The target is a YpeB-like protein with protease inhibitory function, from Shinella.

Target sequence: MRKGLFAAAFTAVLAVSTGAARADELIESYGAYIGQDDLYNSSNERLTQPWQVIRQDRANVHRFGVRQPGDDLDSFFASPRNRELAERMIRAGRIERSAARRLLDGDVQIYVEIWRGAGGDYINISVN

Starting binder sequence: SNDEYVKGFVKYGAEQKSEKVGEERSIRYLKALFGDKAEPYIKEFKKRFKKEIKKKKAAEKKKQ

Predicted complex (target, then binder):
């Protein structure tokens, strides 16, 4: 067996094979506000990747109840395990280059979609 | 309730790099969240945050 099984966090997806035409499923979507303080970690270092900001924003909401105007409370990232998977899911999904720049500049409202497909879970991010 | 919000910000602030960073970020978040009504939350936050930092420093001293 090649490392495809290892490289694919798809093990749960491979348990289901029902034929053609299975559409990807939207698990959840939510809005979040990314303020200037959301761009820095607890060591006061500037975050440089979208997935770092998203993971931190959801951790702040779920661990501490820190919400800002425009922050929805989601269910998916209430799970710390799911927060640890955020990097892979965001890398597997889509964010426009200009949206990533705006997200990393802060003071921006974002919209997050969590999807489940044959290849595993992924996250699409848009900036409003 | 007001208590739940302040409790969360005290915990959040105490996890930041320094007391100053934790306080400043928490106050900015409270202002953003509550606008013109933020002052009672900020006042209560500062009171509880000072107490939490003292407790944290005392705990660190006992480990010596």

Every structure and binding effect described here is computed rather than measured.

## Mutant 1: R28->L and L33->F

According to the prediction, R28->L with L33->F makes the binder far worse at holding the target. In the starting design, our first baseline, R28 on helix 2 forms a salt bridge with target D37, while L33 grazes target R67 and P69. The mutant has no reliable bound pose. Losing the charge pair is a plausible cause, though the larger ring at 33 may contribute. Neither substitution is kept.

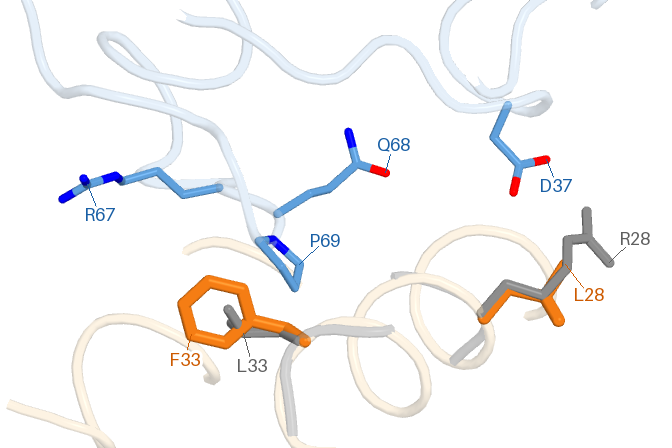
R28->L and L33->F laid onto the baseline pose near target D37, R67, Q68 and P69, with old side chains gray, new ones orange and target residues blue. Only one of the repeated predictions is pictured each time, with dashes for its possible hydrogen bonds; the discussion ignores those that don't recur across predictions.

## Mutant 2: K17->I and Y29->E

What K17->I and Y29->E do, basically, is sharply reduce predicted binding. The binder's loop residue K17 makes a backbone-to-backbone hydrogen bond with target S42. Its Y29, on helix 2, rests against target D37, V66 and Q68 and hydrogen-bonds to D38. The mutant cannot be placed with confidence, but glutamate would put a negative charge beside two aspartates, probably a poor match. The baseline stays.

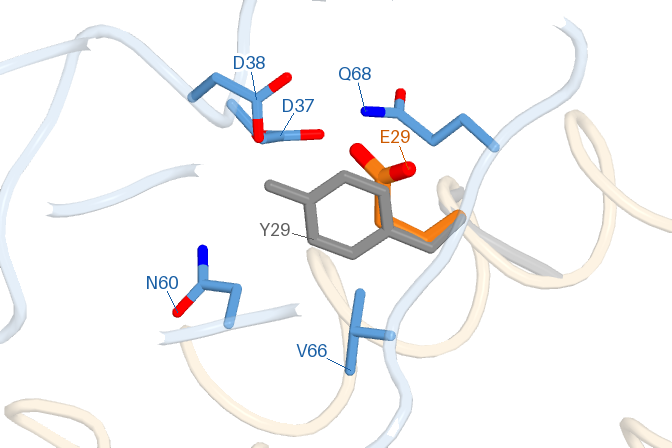
Y29->E laid onto the baseline pose, with target D37, D38, V66 and Q68.

## Mutant 3: K17->Y, V21->Y and L33->Q

Per the run, combining K17->Y, V21->Y and L33->Q appears to compromise modelled binding severely. Binder K17 lies along target S42 and S43, and V21, on helix 2, brushes target N44. Two tyrosines might crowd this small polar loop, but without a trustworthy pose their effect cannot be separated from that of L33->Q. All three are dropped.

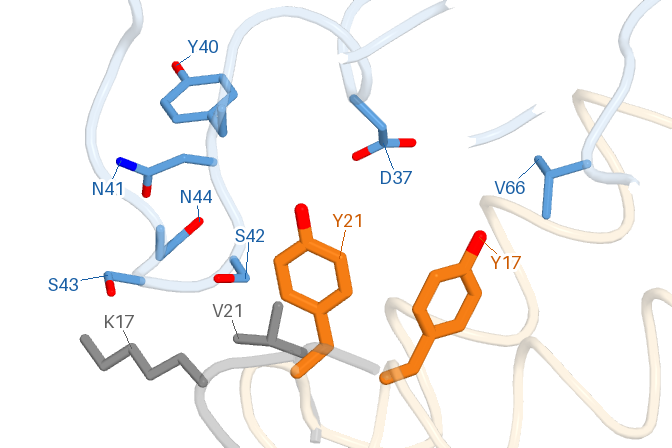
K17->Y and V21->Y laid onto the baseline pose, around target N41, S42, S43 and N44.

## Mutant 4: G8->I

According to the prediction, G8->I makes the binder better at holding the target. Glycine at this helix 1 position only skims target F64, whereas isoleucine reaches target G65 and V66. Elsewhere, binder L33 settles against target P69, and binder Y29 loses contact with target V66. The added nonpolar surface probably helps, at least alongside the binder's existing F9. This mutant becomes the baseline.

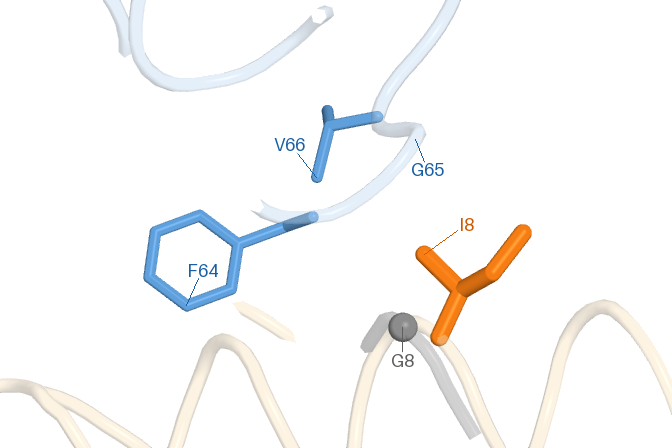
G8->I beside target F64, G65 and V66.

## Mutant 5: I8->W and K17->S

The basic effect of I8->W with K17->S is a large drop in predicted binding. No dependable pose emerges. Tryptophan may be too bulky for the spot I8 fills against target G65 and V66. Serine could still make K17's backbone hydrogen bond, but it has much less side chain to lay along target S42 and S43. Either could be responsible, and the baseline keeps I8 and K17.

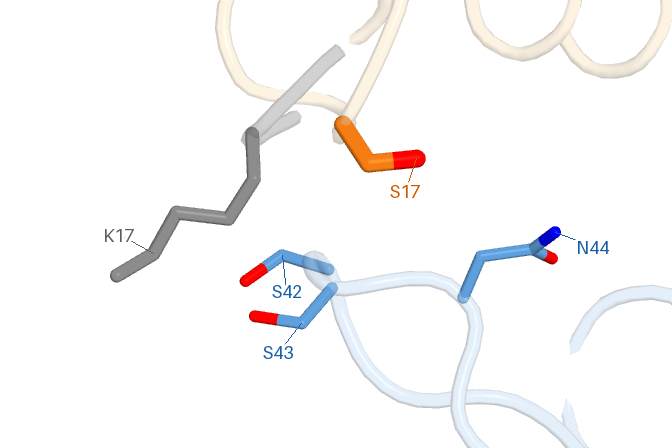
K17->S beside target S42, S43 and N44.

## Mutant 6: Y12->L, R25->L and L33->D

Per the run, Y12->L, R25->L and L33->D together appear to weaken computed binding greatly. In the baseline, Y12 on helix 1 nestles against target N60, F64 and V66, while R25 on helix 2 hydrogen-bonds to target N44 and the N41 backbone. Leucine offers neither a ring nor side-chain hydrogen bonds, and aspartate seems ill suited to L33's nonpolar contact with target P69. The mutant's pose is uncertain, and nothing carries forward.

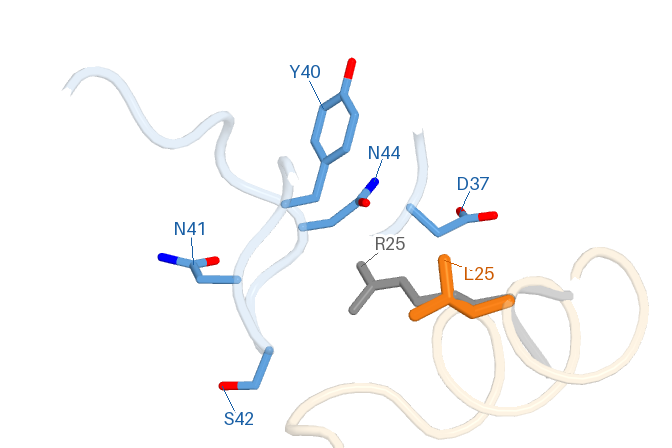
R25->L laid onto the baseline pose, with target D37, Y40, N41 and N44.

## Mutant 7: F9->I

According to the prediction, F9->I makes the binder much worse at holding the target. F9, on helix 1, leans on target V66, and the mutant has no convincing bound arrangement. Both side chains are hydrophobic, so shape is the likelier issue. Isoleucine branches close to the backbone and may fit awkwardly next to the binder's similarly branched I8. The baseline is unchanged.

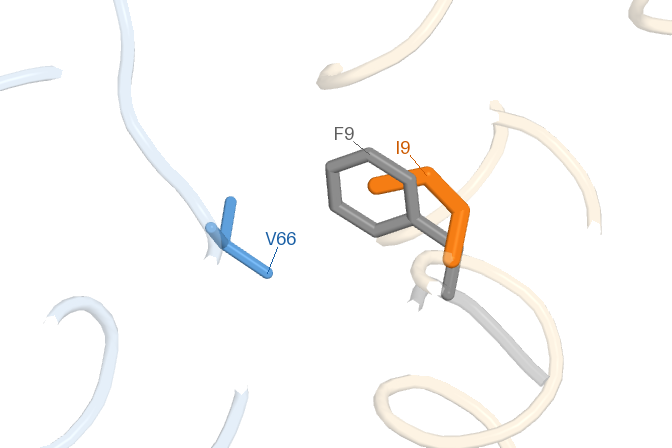
F9->I beside target V66.

## Mutant 8: K11->A and E15->D

What K11->A and E15->D do, basically, is give predicted binding a large boost. Both helix 1 positions touch target F64 before and after. Alanine gives up K11's hydrogen bond to the backbone of target R63, while D15 forms a salt bridge with R63 that E15 makes in the starting design but lacks in the baseline. Binder R25 and Y29 also gain contact with target Y40 and V66, respectively, as binder L33 eases off target P69.

The shorter acid may meet the arginine more neatly, and removing lysine may relieve charge repulsion, but neither substitution is tested alone. Both enter the baseline.

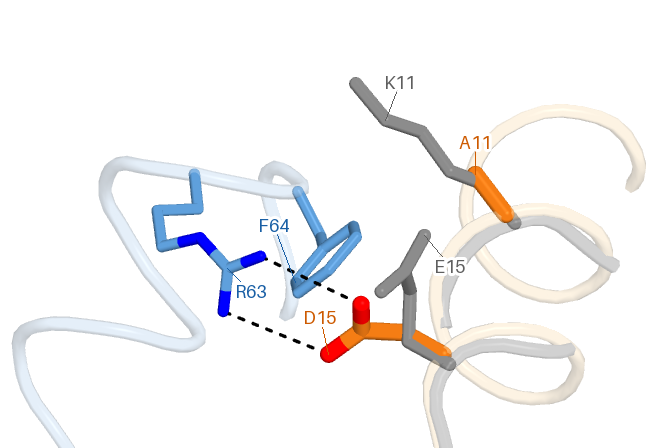
K11->A and E15->D beside target R63 and F64.

## Mutant 9: R25->W

Per the run, R25->W appears to compromise predicted binding badly. The baseline's arginine lies against target D37 and Y40 while hydrogen-bonding to N44 and the N41 backbone. The mutant finds no reliable placement. A rigid, neutral ring system probably cannot replace a flexible, positive hydrogen-bond donor in this polar patch, so R25 stays.

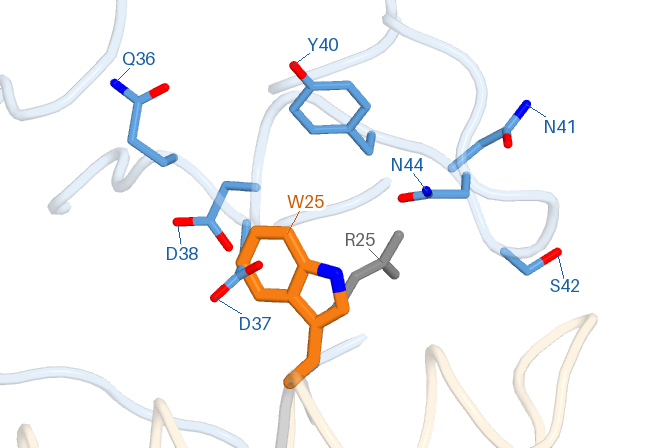
R25->W laid onto the baseline pose, among target D37, Y40, N41 and N44.

## Mutant 10: F9->I

According to the prediction, F9->I on the updated baseline makes the binder far worse at holding the target. The substitution removes the ring that meets target V66, and again the pose is unresolved. The binder's A11 and D15 evidently do not offset it. As in mutant 7, the neighboring binder residue is I8. The substitution is set aside.

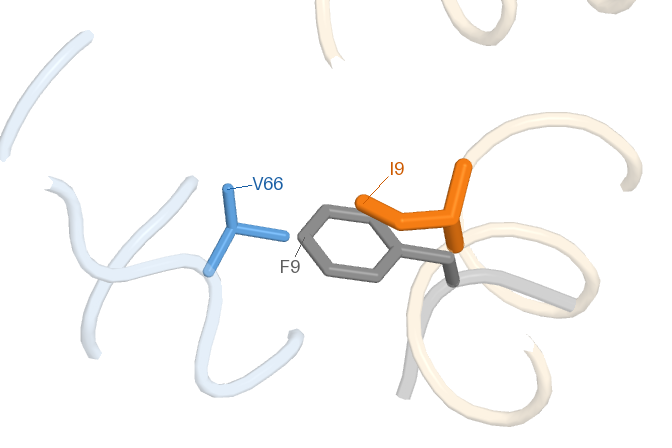
F9->I with target V66.

## Mutant 11: D15->Y, A32->V and L33->D

Taken together, D15->Y, A32->V and L33->D basically cut modelled binding by a wide margin. Tyrosine cannot reproduce D15's salt bridge with target R63, which is one likely cost. Binder A32 and L33, on helix 2, only skirt target P69, but added branching or charge there could matter too. With no credible pose to distinguish these explanations, the cause remains open. The baseline stands.

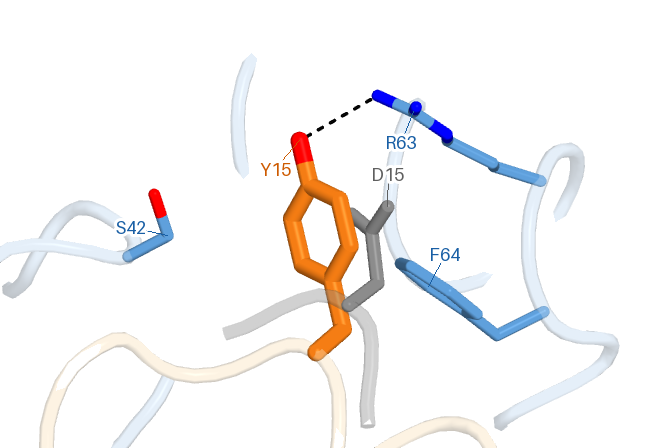
D15->Y beside target S42, R63 and F64.

## Mutant 12: K17->M and R28->Q

Per the run, K17->M with R28->Q appears to undermine expected binding severely. Each substitution keeps a fairly long side chain but removes a positive charge, one beside target S42 and S43, the other at the salt bridge with target D37. The mutant's placement is unclear. The result echoes mutant 1 and suggests that the bridge matters, although neither mutant isolates R28. Both substitutions are discarded.

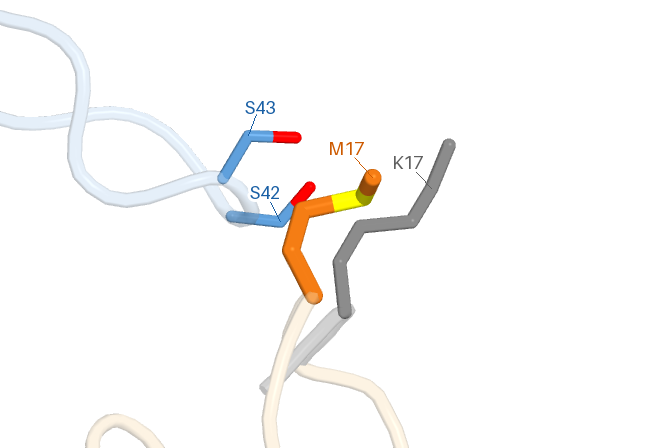
K17->M laid onto the baseline pose, beside target S42 and S43.

## Mutant 13: V21->L and Y29->W

According to the prediction, V21->L with Y29->W makes the binder much worse at holding the target. L21 touches target N44 just as valine does. W29 keeps tyrosine's contacts with target V66 and Q68, but loses the contact with D37 and the hydrogen bond to D38. Binder R25 gains a salt bridge with target D37 while slipping off Y40, and binder K17 sits less snugly against target S42. The missing tyrosine hydroxyl is a reasonable suspect, though unproven. The baseline holds.

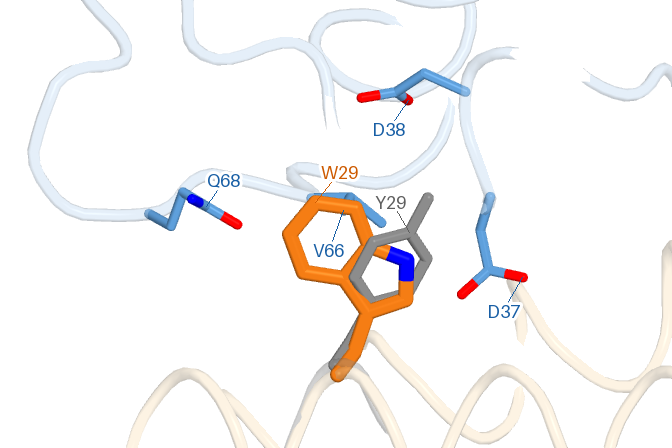
Y29->W among target D37, D38, V66 and Q68.

## Mutant 14: F9->I, K17->F and Y29->L

What F9->I, K17->F and Y29->L do, basically, is reduce predicted binding steeply. The binder loses two rings that meet target V66, along with the hydroxyl that bonds to target D38, and gains a ring by target S42 and S43. No clear pose results. Since F9->I alone is already damaging on this baseline, the mutant says little about the other two. None is adopted.

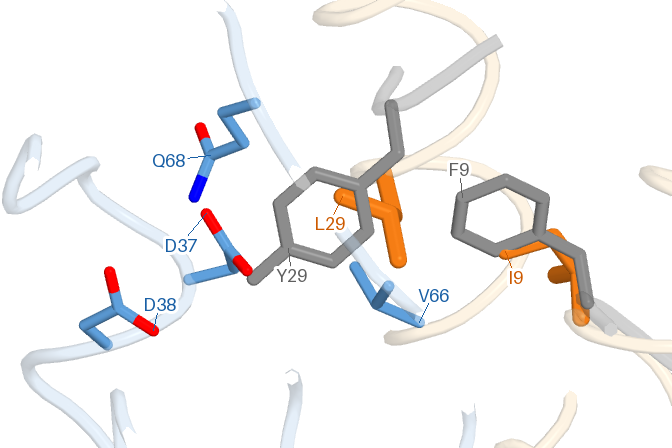
Y29->L and F9->I with target D37, D38, V66 and Q68.

## Mutant 15: I8->G, F9->I and S18->D

Per the run, I8->G, F9->I and S18->D together appear to boost predicted binding greatly. Restoring glycine gives up I8's contacts with target G65 and V66, leaving a faint touch on F64, while I9 takes over F9's contact with V66. In the binder's loop, S18 brushes target S42, but D18 has no steady partner, and K17 loses its close fit against S42.

These contacts do not explain the gain. Isoleucine may fit at 9 once position 8 is small, or D18 may influence the loop. Either way, the effect of F9->I seems to depend on its surroundings. All three substitutions enter the baseline.

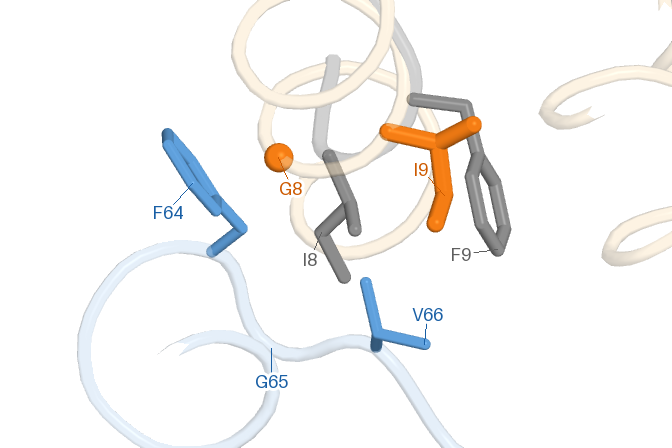
I8->G and F9->I beside target F64, G65 and V66.

## Mutant 16: Y12->F and R25->K

According to the prediction, Y12->F with R25->K makes the binder no better or worse, roughly, at holding the target. F12 keeps tyrosine's contacts with target N60, F64 and V66, suggesting that the ring matters more than the hydroxyl. K25 still touches target D37 and hydrogen-bonds to the N41 backbone, though it loses Y40 and N44. A long, positive side chain may be enough here. The baseline is retained.

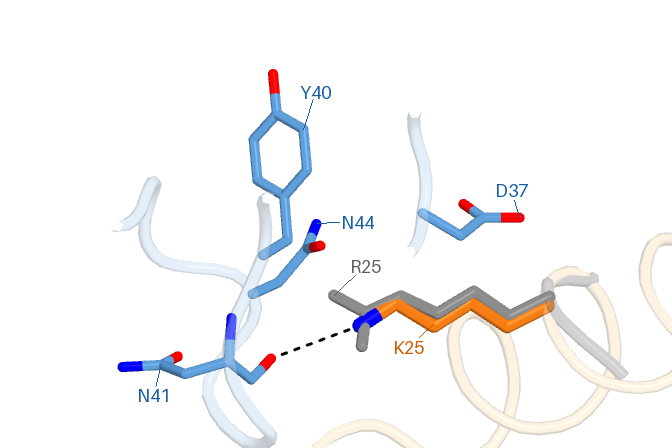
R25->K among target D37, Y40, N41 and N44.

## What this target wants from a binder

The best design is mutant 15, predicted to bind far better than the start, with a confidently modelled interface. Its net substitutions are F9->I, K11->A, E15->D and S18->D.

Final binder sequence: SNDEYVKGIVAYGADQKDEKVGEERSIRYLKALFGDKAEPYIKEFKKRFKKEIKKKKAAEKKKQ

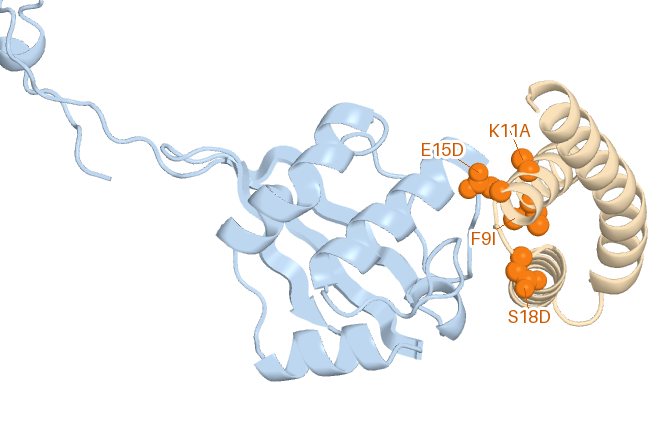
The whole final complex, with the target pale blue, the binder pale orange and side chains that differ from the start as orange spheres.

On helix 1, the predictions favor nonpolar cover for target F64 and V66, supplied by I9, A11 and an aromatic ring at 12, with D15 pairing with target R63. Binder positions 8 and 9 are best chosen together: I8 does well beside F9, and I9 does well with G8 and D18, but every mutant with isoleucine at both fares poorly. In the final model, binder Y5 also hydrogen-bonds to the backbone of target R67.

The binder's Q16, K17 and V21 follow the target loop from S42 to N44, with K17 making the backbone hydrogen bond. Facing target D37 and D38, the predictions favor a flexible, positive hydrogen-bond donor at binder position 25, arginine at 28 and tyrosine at 29.

They argue against tryptophan at 25 and, less directly, against replacing K17 or Y29 or removing the charges at 15 and 28, since those losses appear only alongside other substitutions.